The target was a HEPN domain-containing protein from the TACK group.

Target sequence: MDAFKVLEDARRILSRAFEELRESVKSGDALRVRDACEKGWLATVKAVDALLLNYGFEESKTHIDRRRKLRDLSRKVREVAELGIYDRVEARRSTLHSDGFHSGILTHEEVEEELRKVKKLIEDIEKLIKRT

Starting nanobody, numbered sequentially along the chain: QVQLQESGGGLVQPGGSLRLSCAASGTTVGKYRMGWYRQAPGKERELVASISGSGSTRYAESVEGRFTISRDNVKNTLYLQMNSLKPEDTAMYYCRDPVSGSWGQGTQVTVSS

Co-folded model of the target and the binder:
């Protein structure tokens, strides 16, 4: 399994999230906004999977397992900790997955801001992968 | 306590070959991604090659096709086979375990006519 391939999957999912958000403006369909949020969260999860795979962790079966592995990686790898990857991922869970998808309370502007944070996260993870 | 011991460096003519070894203790070669890095005088340390726990390899563009990273999980040892060596390959070569953050002491490779 190739970490770059998994990260590219994250990019594709994020691209679809931006598309859903744009389509929600055209259609007025609020469910598309919630779908964009969940796609943004899924892209975040895939980016974490790519990072963990790069360092040699096995595939995560649950969100709790993934979170524990990411915390463990952060304790071991200084640059992962310094980039705040663990905290940034937990923030996306709270905003995109909880507030955005489950509660439906984010505005278009708030969702776009969150998706851009996912884009930056993916870029930072790519840099880490390229250097190892 | 992770310890990494490089060996196999030396002086070699252009076009020659060397095999570097990195004996590891306190970590398991083959569990996490590990790699070889090099630092030429006045330059930053750069990734040369790495190998994942699953065996997936990466190479710097400057060495692809000439260098081969491998490992022996029984001996707990990482290898770098360096063929078609060029003067530009002259550097101190380091083994690294990125998960522990550990580096070896380095082994000098000098390629000169």
């Amino acid at each position: 399994m190739d970490a770059f391939k998994v990260l590219e999957d994250a990019r594709r999912i994020l691209s679809r999230a931006f598309e859903e958000l744009r389509e929600s403006v055209k259609s007025g369909d609020a469910l598309r906004v919630r779908d964009a949020c969940e796609k943004g969260w899924l892209a975040t999860v895939k980016a974490v999977d790519a990072l963990l795979l790069n360092y040699g962790f096995e595939e995560s079966k649950t969100h709790i397992d993934r979170r524990r592995k990411l915390r463990d990686l952060s304790r071991k790898v200084r640059e992962v900790a310094e980039l705040g990857i663990y905290d940034r991922v937990e923030a996306r869970r709270s905003t995109l997955h909880s507030d955005g998808f489950h509660s439906g309370i984010l505005t278009h502007e708030e969702v776009e801001e969150e998706l851009r944070k996912v884009k930056k996260l993916i870029e930072d993870i790519e840099k880490l992968i390229k250097r190892t | 306590q992770v310890q990494l011991q490089e060996s196999g460096g030396g002086l070699v003519q252009p076009g020659g070959s060397l095999r570097l070894s990195c004996a590891a203790s306190g970590t398991t070669v083959g569990k996490y991604r590990m790699g070889w890095y090099r630092q030429a005088p006045g330059k930053e340390r750069e990734l040369v090659a790495s190998i994942s726990g699953s065996g997936s390899t990466r190479y710097a563009e400057s060495v692809e096709g000439r260098f081969t990273i491998s490992r022996d999980n029984v001996k707990n040892t990482l290898y770098l086979q360096m063929n078609s060596l060029k003067p530009e390959d002259t550097a101190m070569y380091y083994c690294r375990d990125p998960v522990s953050g550990s580096w070896g002491q380095g082994t000098q490779v000098t390629v000169s006519s």

None of these binders was made or tested; every structure and binding effect is a prediction.

## Round 1: R58L

We began with R58L in the binder's CDR2. The arginine lay against target F4 and hydrogen-bonded to N54 and the backbone of I129 and T132. The substitution was predicted to weaken binding. No reliable pose emerged, but leucine's side chain cannot form hydrogen bonds, which probably mattered.

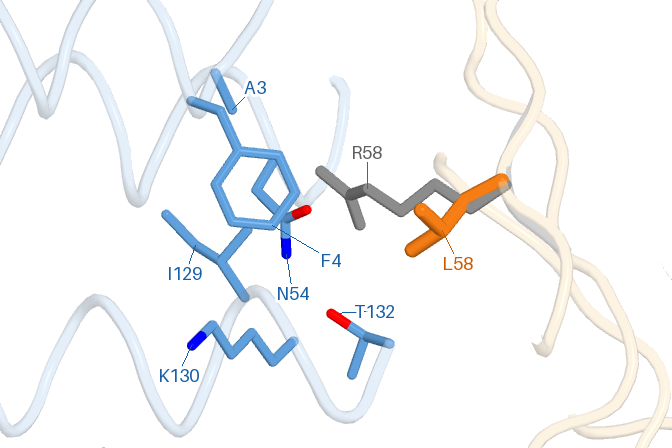
R58L overlaid on the earlier pose, with the old side chain gray, the new one orange, and target residues including F4, N54 and I129 blue. The close-ups each come from a single predicted structure, whose polar contacts are dashed; the text counts only contacts that most of the models share.

## Round 2: R58K

Next, R58K put lysine in place of that same hydrogen-bonding arginine. The target was expected to be bound less well than by the running best, still the starting design. The pose was uncertain, and keeping the positive charge was apparently not enough in this setting.

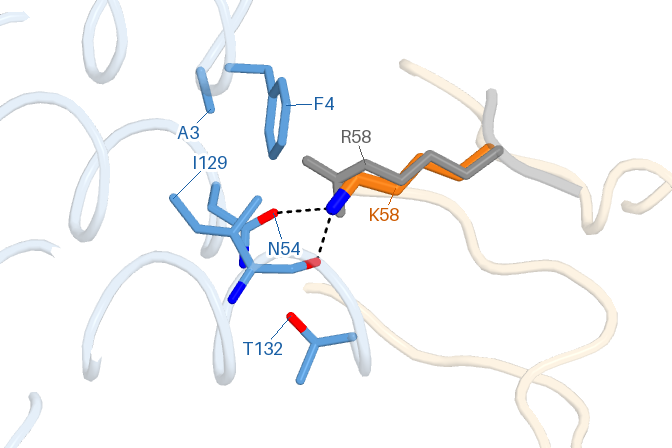
R58K beside target F4, N54, I129 and T132.

## Round 3: R33Q

R33Q took us to CDR1. Binder R33 hydrogen-bonded to the side chain and backbone of target N54, rested against N54, Y55 and T132, and made a backbone-to-backbone hydrogen bond with Y55. The predicted consequence for complex formation was a loss. Without a dependable pose, we could only suspect that glutamine replaced those contacts poorly.

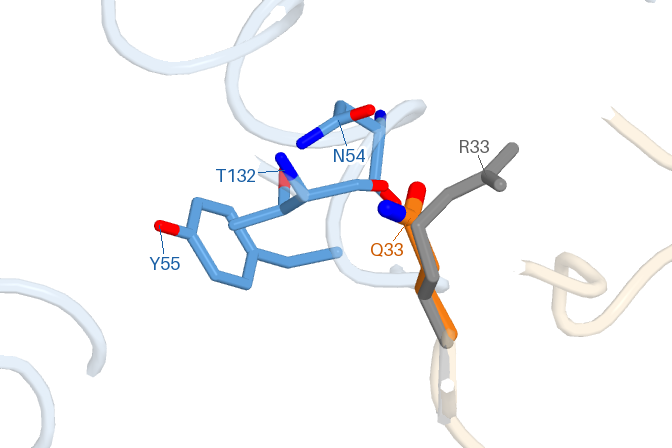
R33Q overlaid on the earlier pose, near target N54, Y55 and T132.

## Round 4: Y32H

Next door, Y32H changed a binder tyrosine that leaned on target F57. The modelled affinity trailed that of the running best. Histidine could not be placed reliably; its smaller, more polar ring may have been a poorer partner for phenylalanine.

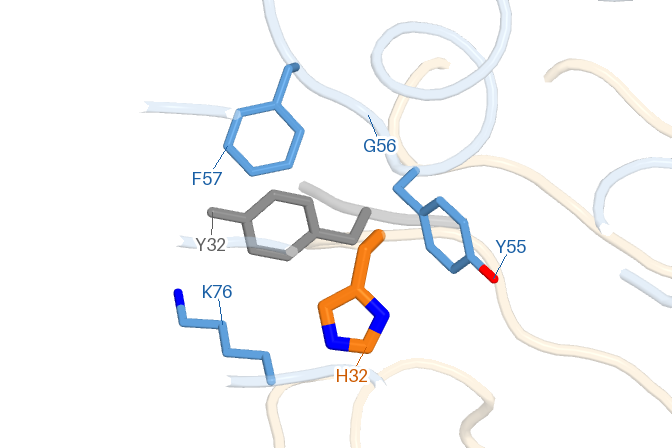
Y32H with target Y55, G56, F57 and K76.

## Round 5: Y32W

Y32W exchanged the same F57-facing tyrosine for tryptophan. Predicted affinity increased, and this variant became the running best. W32 kept the F57 contact, although binder R33 no longer nestled against target N54 and Y55. The broader ring plausibly covered F57 better.

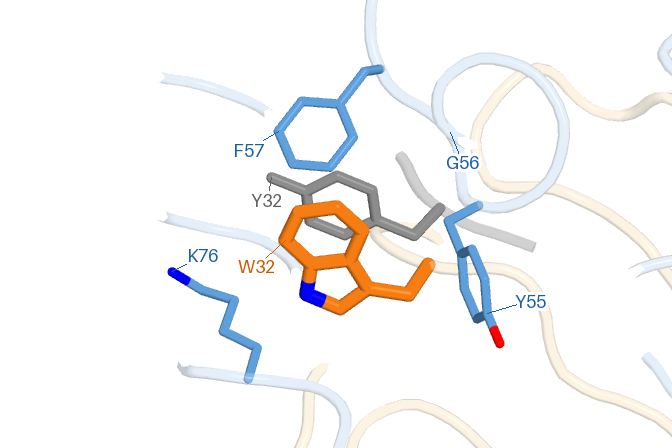
Y32W with target Y55, G56, F57 and K76.

## Round 6: R33T

With W32 in place came R33T. The arginine still hydrogen-bonded to target N54, touched T132 and paired its backbone with Y55. The variant's computed affinity was far lower than that of the running best. No convincing pose was found; threonine may have been too short to fill the space.

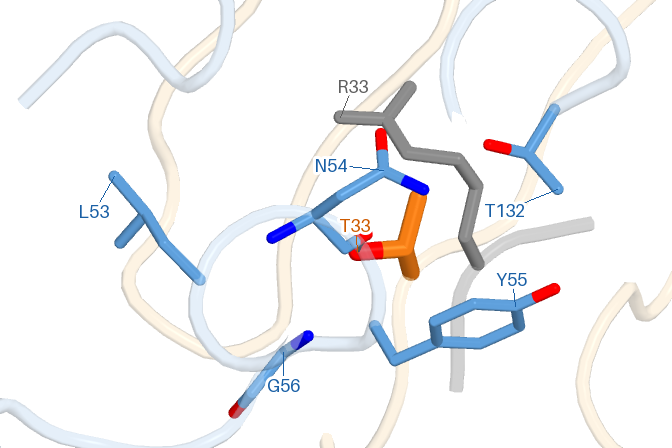
R33T near target N54, Y55 and T132.

## Round 7: R33H

R33H put a ring where that arginine met target N54, Y55 and T132. This was predicted to weaken binding greatly. The binder's placement was unclear, though a rigid, polar ring may have fitted this spot badly.

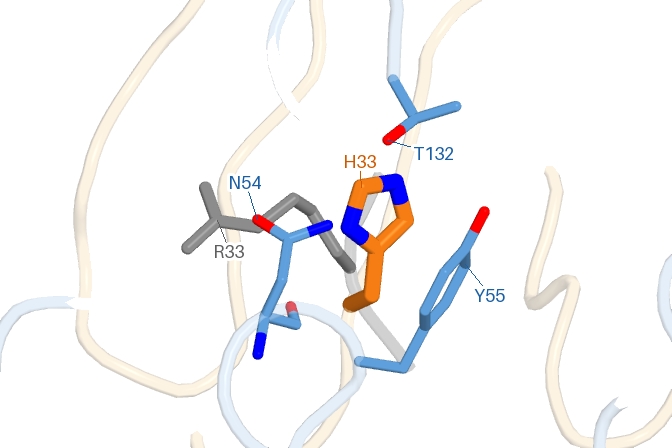
R33H near target N54, Y55 and T132.

## Round 8: R58H

We returned to CDR2 with R58H. Here the arginine lay along target F4 and I129, with hydrogen bonds to N54 and the I129 and T132 backbone. The target was expected to be bound far less well than by the running best. No trustworthy pose resulted. Histidine, shorter and mostly uncharged, probably could not reach the same partners.

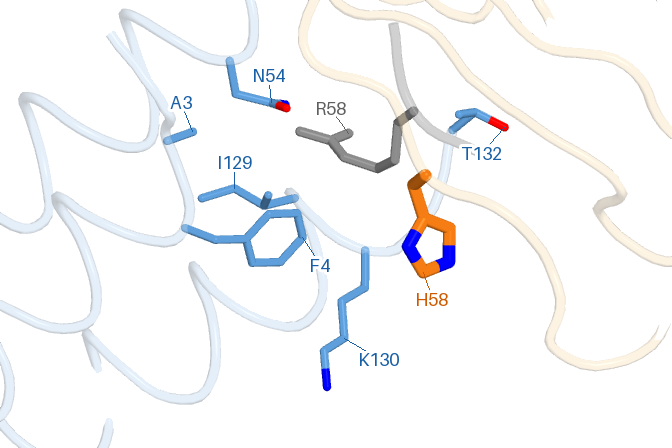
R58H among target F4, N54, I129 and T132.

## Round 9: S52G

S52G removed a CDR2 side chain that only grazed target N54. The prediction for complex formation was essentially no difference, so the running best kept its serine. Glycine made no consistent target contact, suggesting that this position contributed little.

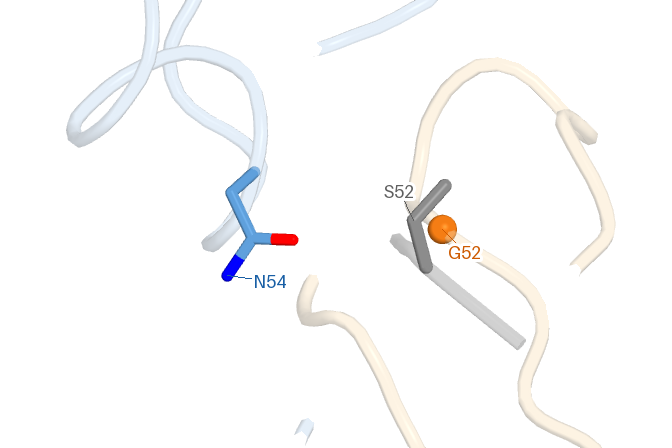
S52G beside target N54.

## Round 10: R58N

R58N put a small amide in place of the arginine that bridged target F4, N54, I129 and T132. The modelled affinity fell far behind that of the running best. The pose was unresolved. Asparagine can form hydrogen bonds, but presumably lacked the necessary length or charge.

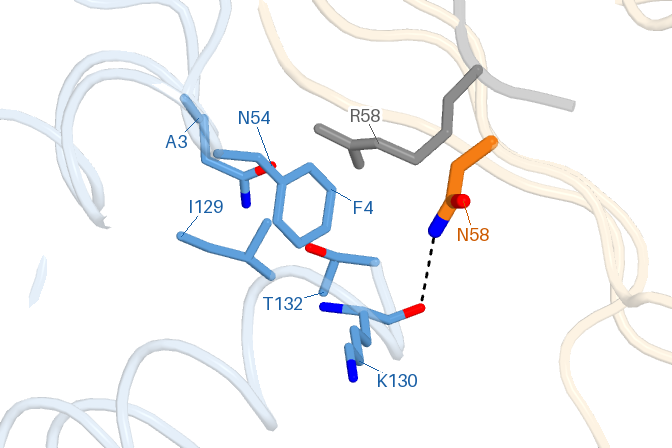
R58N among target F4, N54, I129 and T132.

## Round 11: W32F

W32F swapped the binder tryptophan resting on target F57 for phenylalanine. Predicted affinity decreased sharply relative to the running best. There was no reliable pose to inspect, but aromatic character alone seemed insufficient.

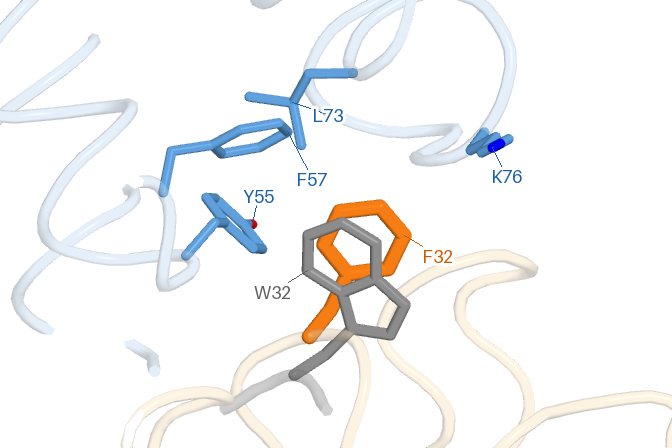
W32F with target Y55, F57, L73 and K76.

## Round 12: R58K

R58K came up again, now alongside W32, replacing the arginine that touched target F4 and I129 and hydrogen-bonded to N54, I129 and T132. The variant's computed affinity was higher, making W32 with K58 the running best.

Lysine kept the hydrogen bonds to N54 and the I129 backbone but gave up arginine's other contacts. Binder W32 gained target L73 and V77, and R33 regained its packing against N54 while losing the backbone bond to Y55. In CDR3, P98 left target Y55 and V99 left K76. This mixed exchange did not clearly explain the gain. Since R58K had done worse beside Y32, its value apparently depended on the tryptophan.

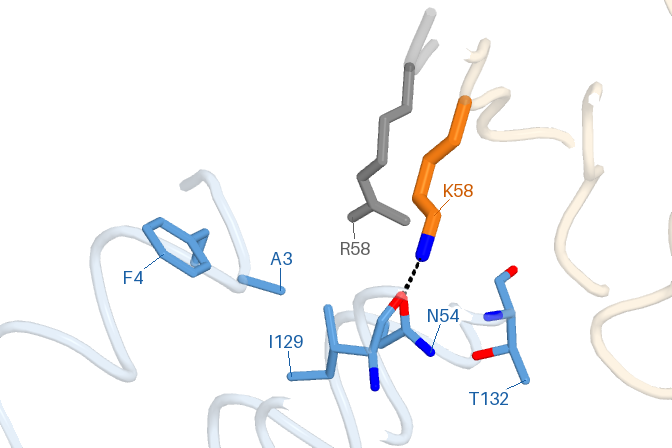
R58K beside target F4, N54, I129 and T132.

## Round 13: R33I

R33I replaced an arginine that now hydrogen-bonded to the backbone of target N54 and lay against N54, Y55 and T132. The substitution was predicted to strengthen binding and joined the running best.

The pose shifted. Isoleucine touched those same residues, losing the N54 hydrogen bond but restoring the backbone bond with Y55. Binder W32 left target L73, K76 and V77 and picked up G56, while K58 met F4 and P98 met T132. A compact, hydrophobic side chain plausibly seated better here than glutamine, threonine or histidine, although those had been tried without K58.

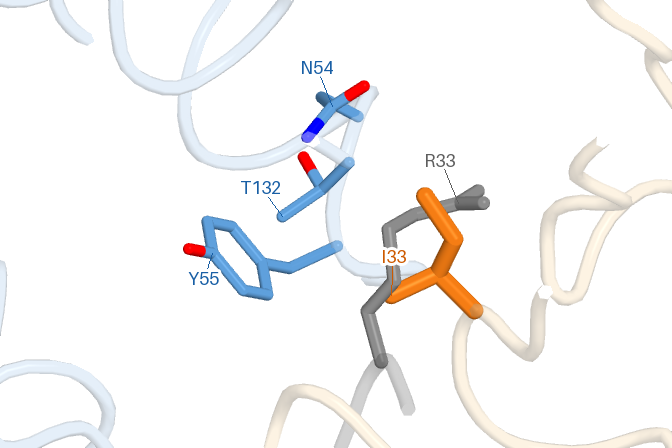
R33I against target N54, Y55 and T132.

## Round 14: S50E

S50E changed a CDR2 serine that hydrogen-bonded to the backbone of target T132. The target was expected to be bound much less well than by the running best. No credible pose emerged. Glutamate may have crowded the site, and its carboxylate cannot donate a hydrogen bond as serine's hydroxyl can.

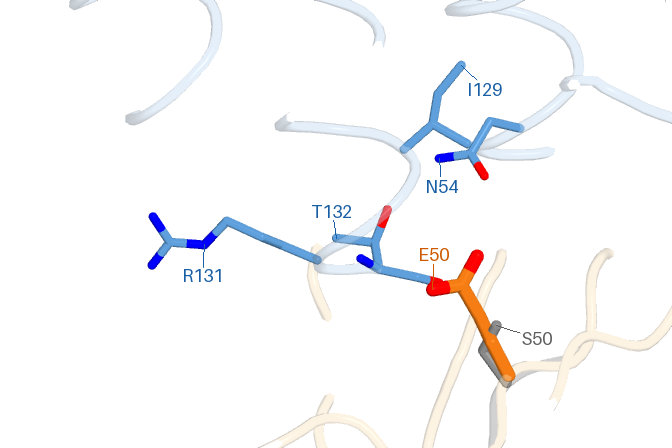
S50E overlaid on the earlier pose, near target N54, I129, R131 and T132.

## Round 15: W32F

We revisited W32F, with the tryptophan now covering target G56 as well as F57. The predicted consequence for complex formation was a large loss. Phenylalanine kept F57 but missed G56, consistent with the site preferring a broader ring.

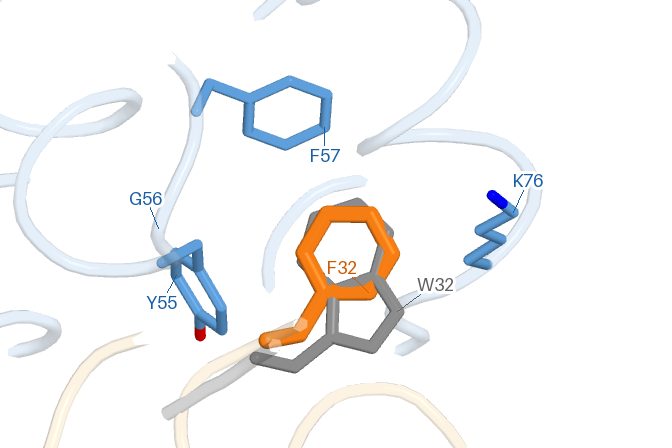
W32F with target Y55, G56, F57 and K76.

## Round 16: I33L

I33L substituted an isomer for the isoleucine that touched target N54, Y55 and T132 and paired its backbone with Y55. The modelled affinity trailed that of the running best. Leucine kept all those contacts, while binder V99 gained target Y55 and P98 lost T132. The contacts offered no clear explanation, though the position of the side chain's branch may have mattered.

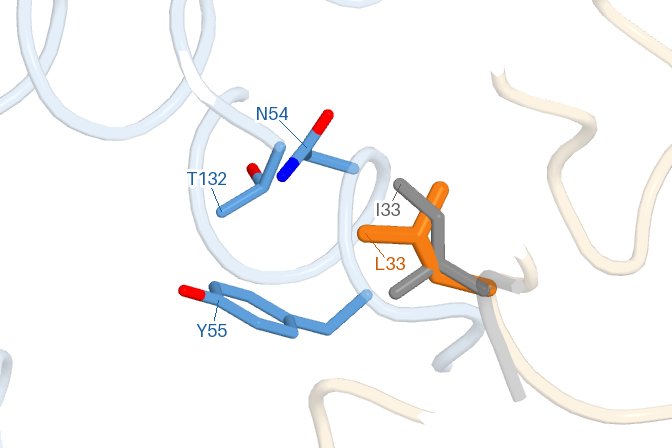
I33L against target N54, Y55 and T132.

## What the predictions favored

The best design overall carried Y32W+R33I+R58K. It was predicted to bind far better than the starting nanobody, with moderate confidence in its modelled interface.

Final sequence: QVQLQESGGGLVQPGGSLRLSCAASGTTVGKWIMGWYRQAPGKERELVASISGSGSTKYAESVEGRFTISRDNVKNTLYLQMNSLKPEDTAMYYCRDPVSGSWGQGTQVTVSS

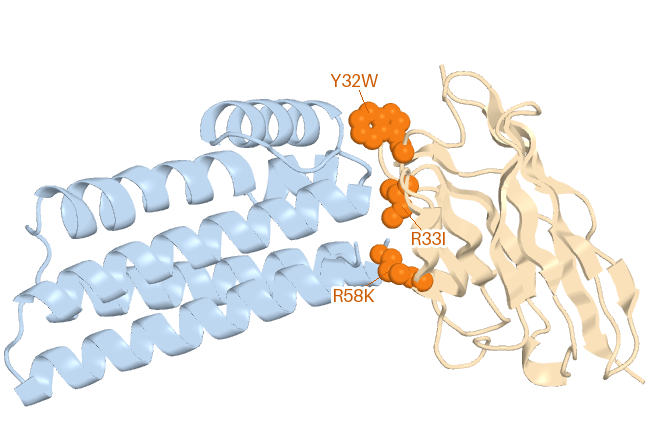
The whole final complex, with the target pale blue, the binder pale orange and the side chains changed by Y32W+R33I+R58K as orange spheres.

The predictions favored a broad aromatic ring at binder position 32, with tryptophan covering target G56 and F57. At 33 they favored isoleucine against N54, Y55 and T132, its backbone bonded to Y55. Position 58 called for a long, positively charged hydrogen-bond donor reaching N54 and the I129 and T132 backbone, with lysine preferred only once W32 was present. At 50, the small serine hydroxyl suited the T132 backbone, while 52 tolerated glycine.

Other contacts were never varied. Binder Y37 hydrogen-bonded to the backbone of target R131, L47 and P98 touched T132, V99 met K76, and R96 formed a salt bridge with E79.

In the settings tried, the predictions argued against histidine or phenylalanine at 32; glutamine, threonine, histidine or even leucine at 33; glutamate at 50; and leucine, histidine or asparagine at 58.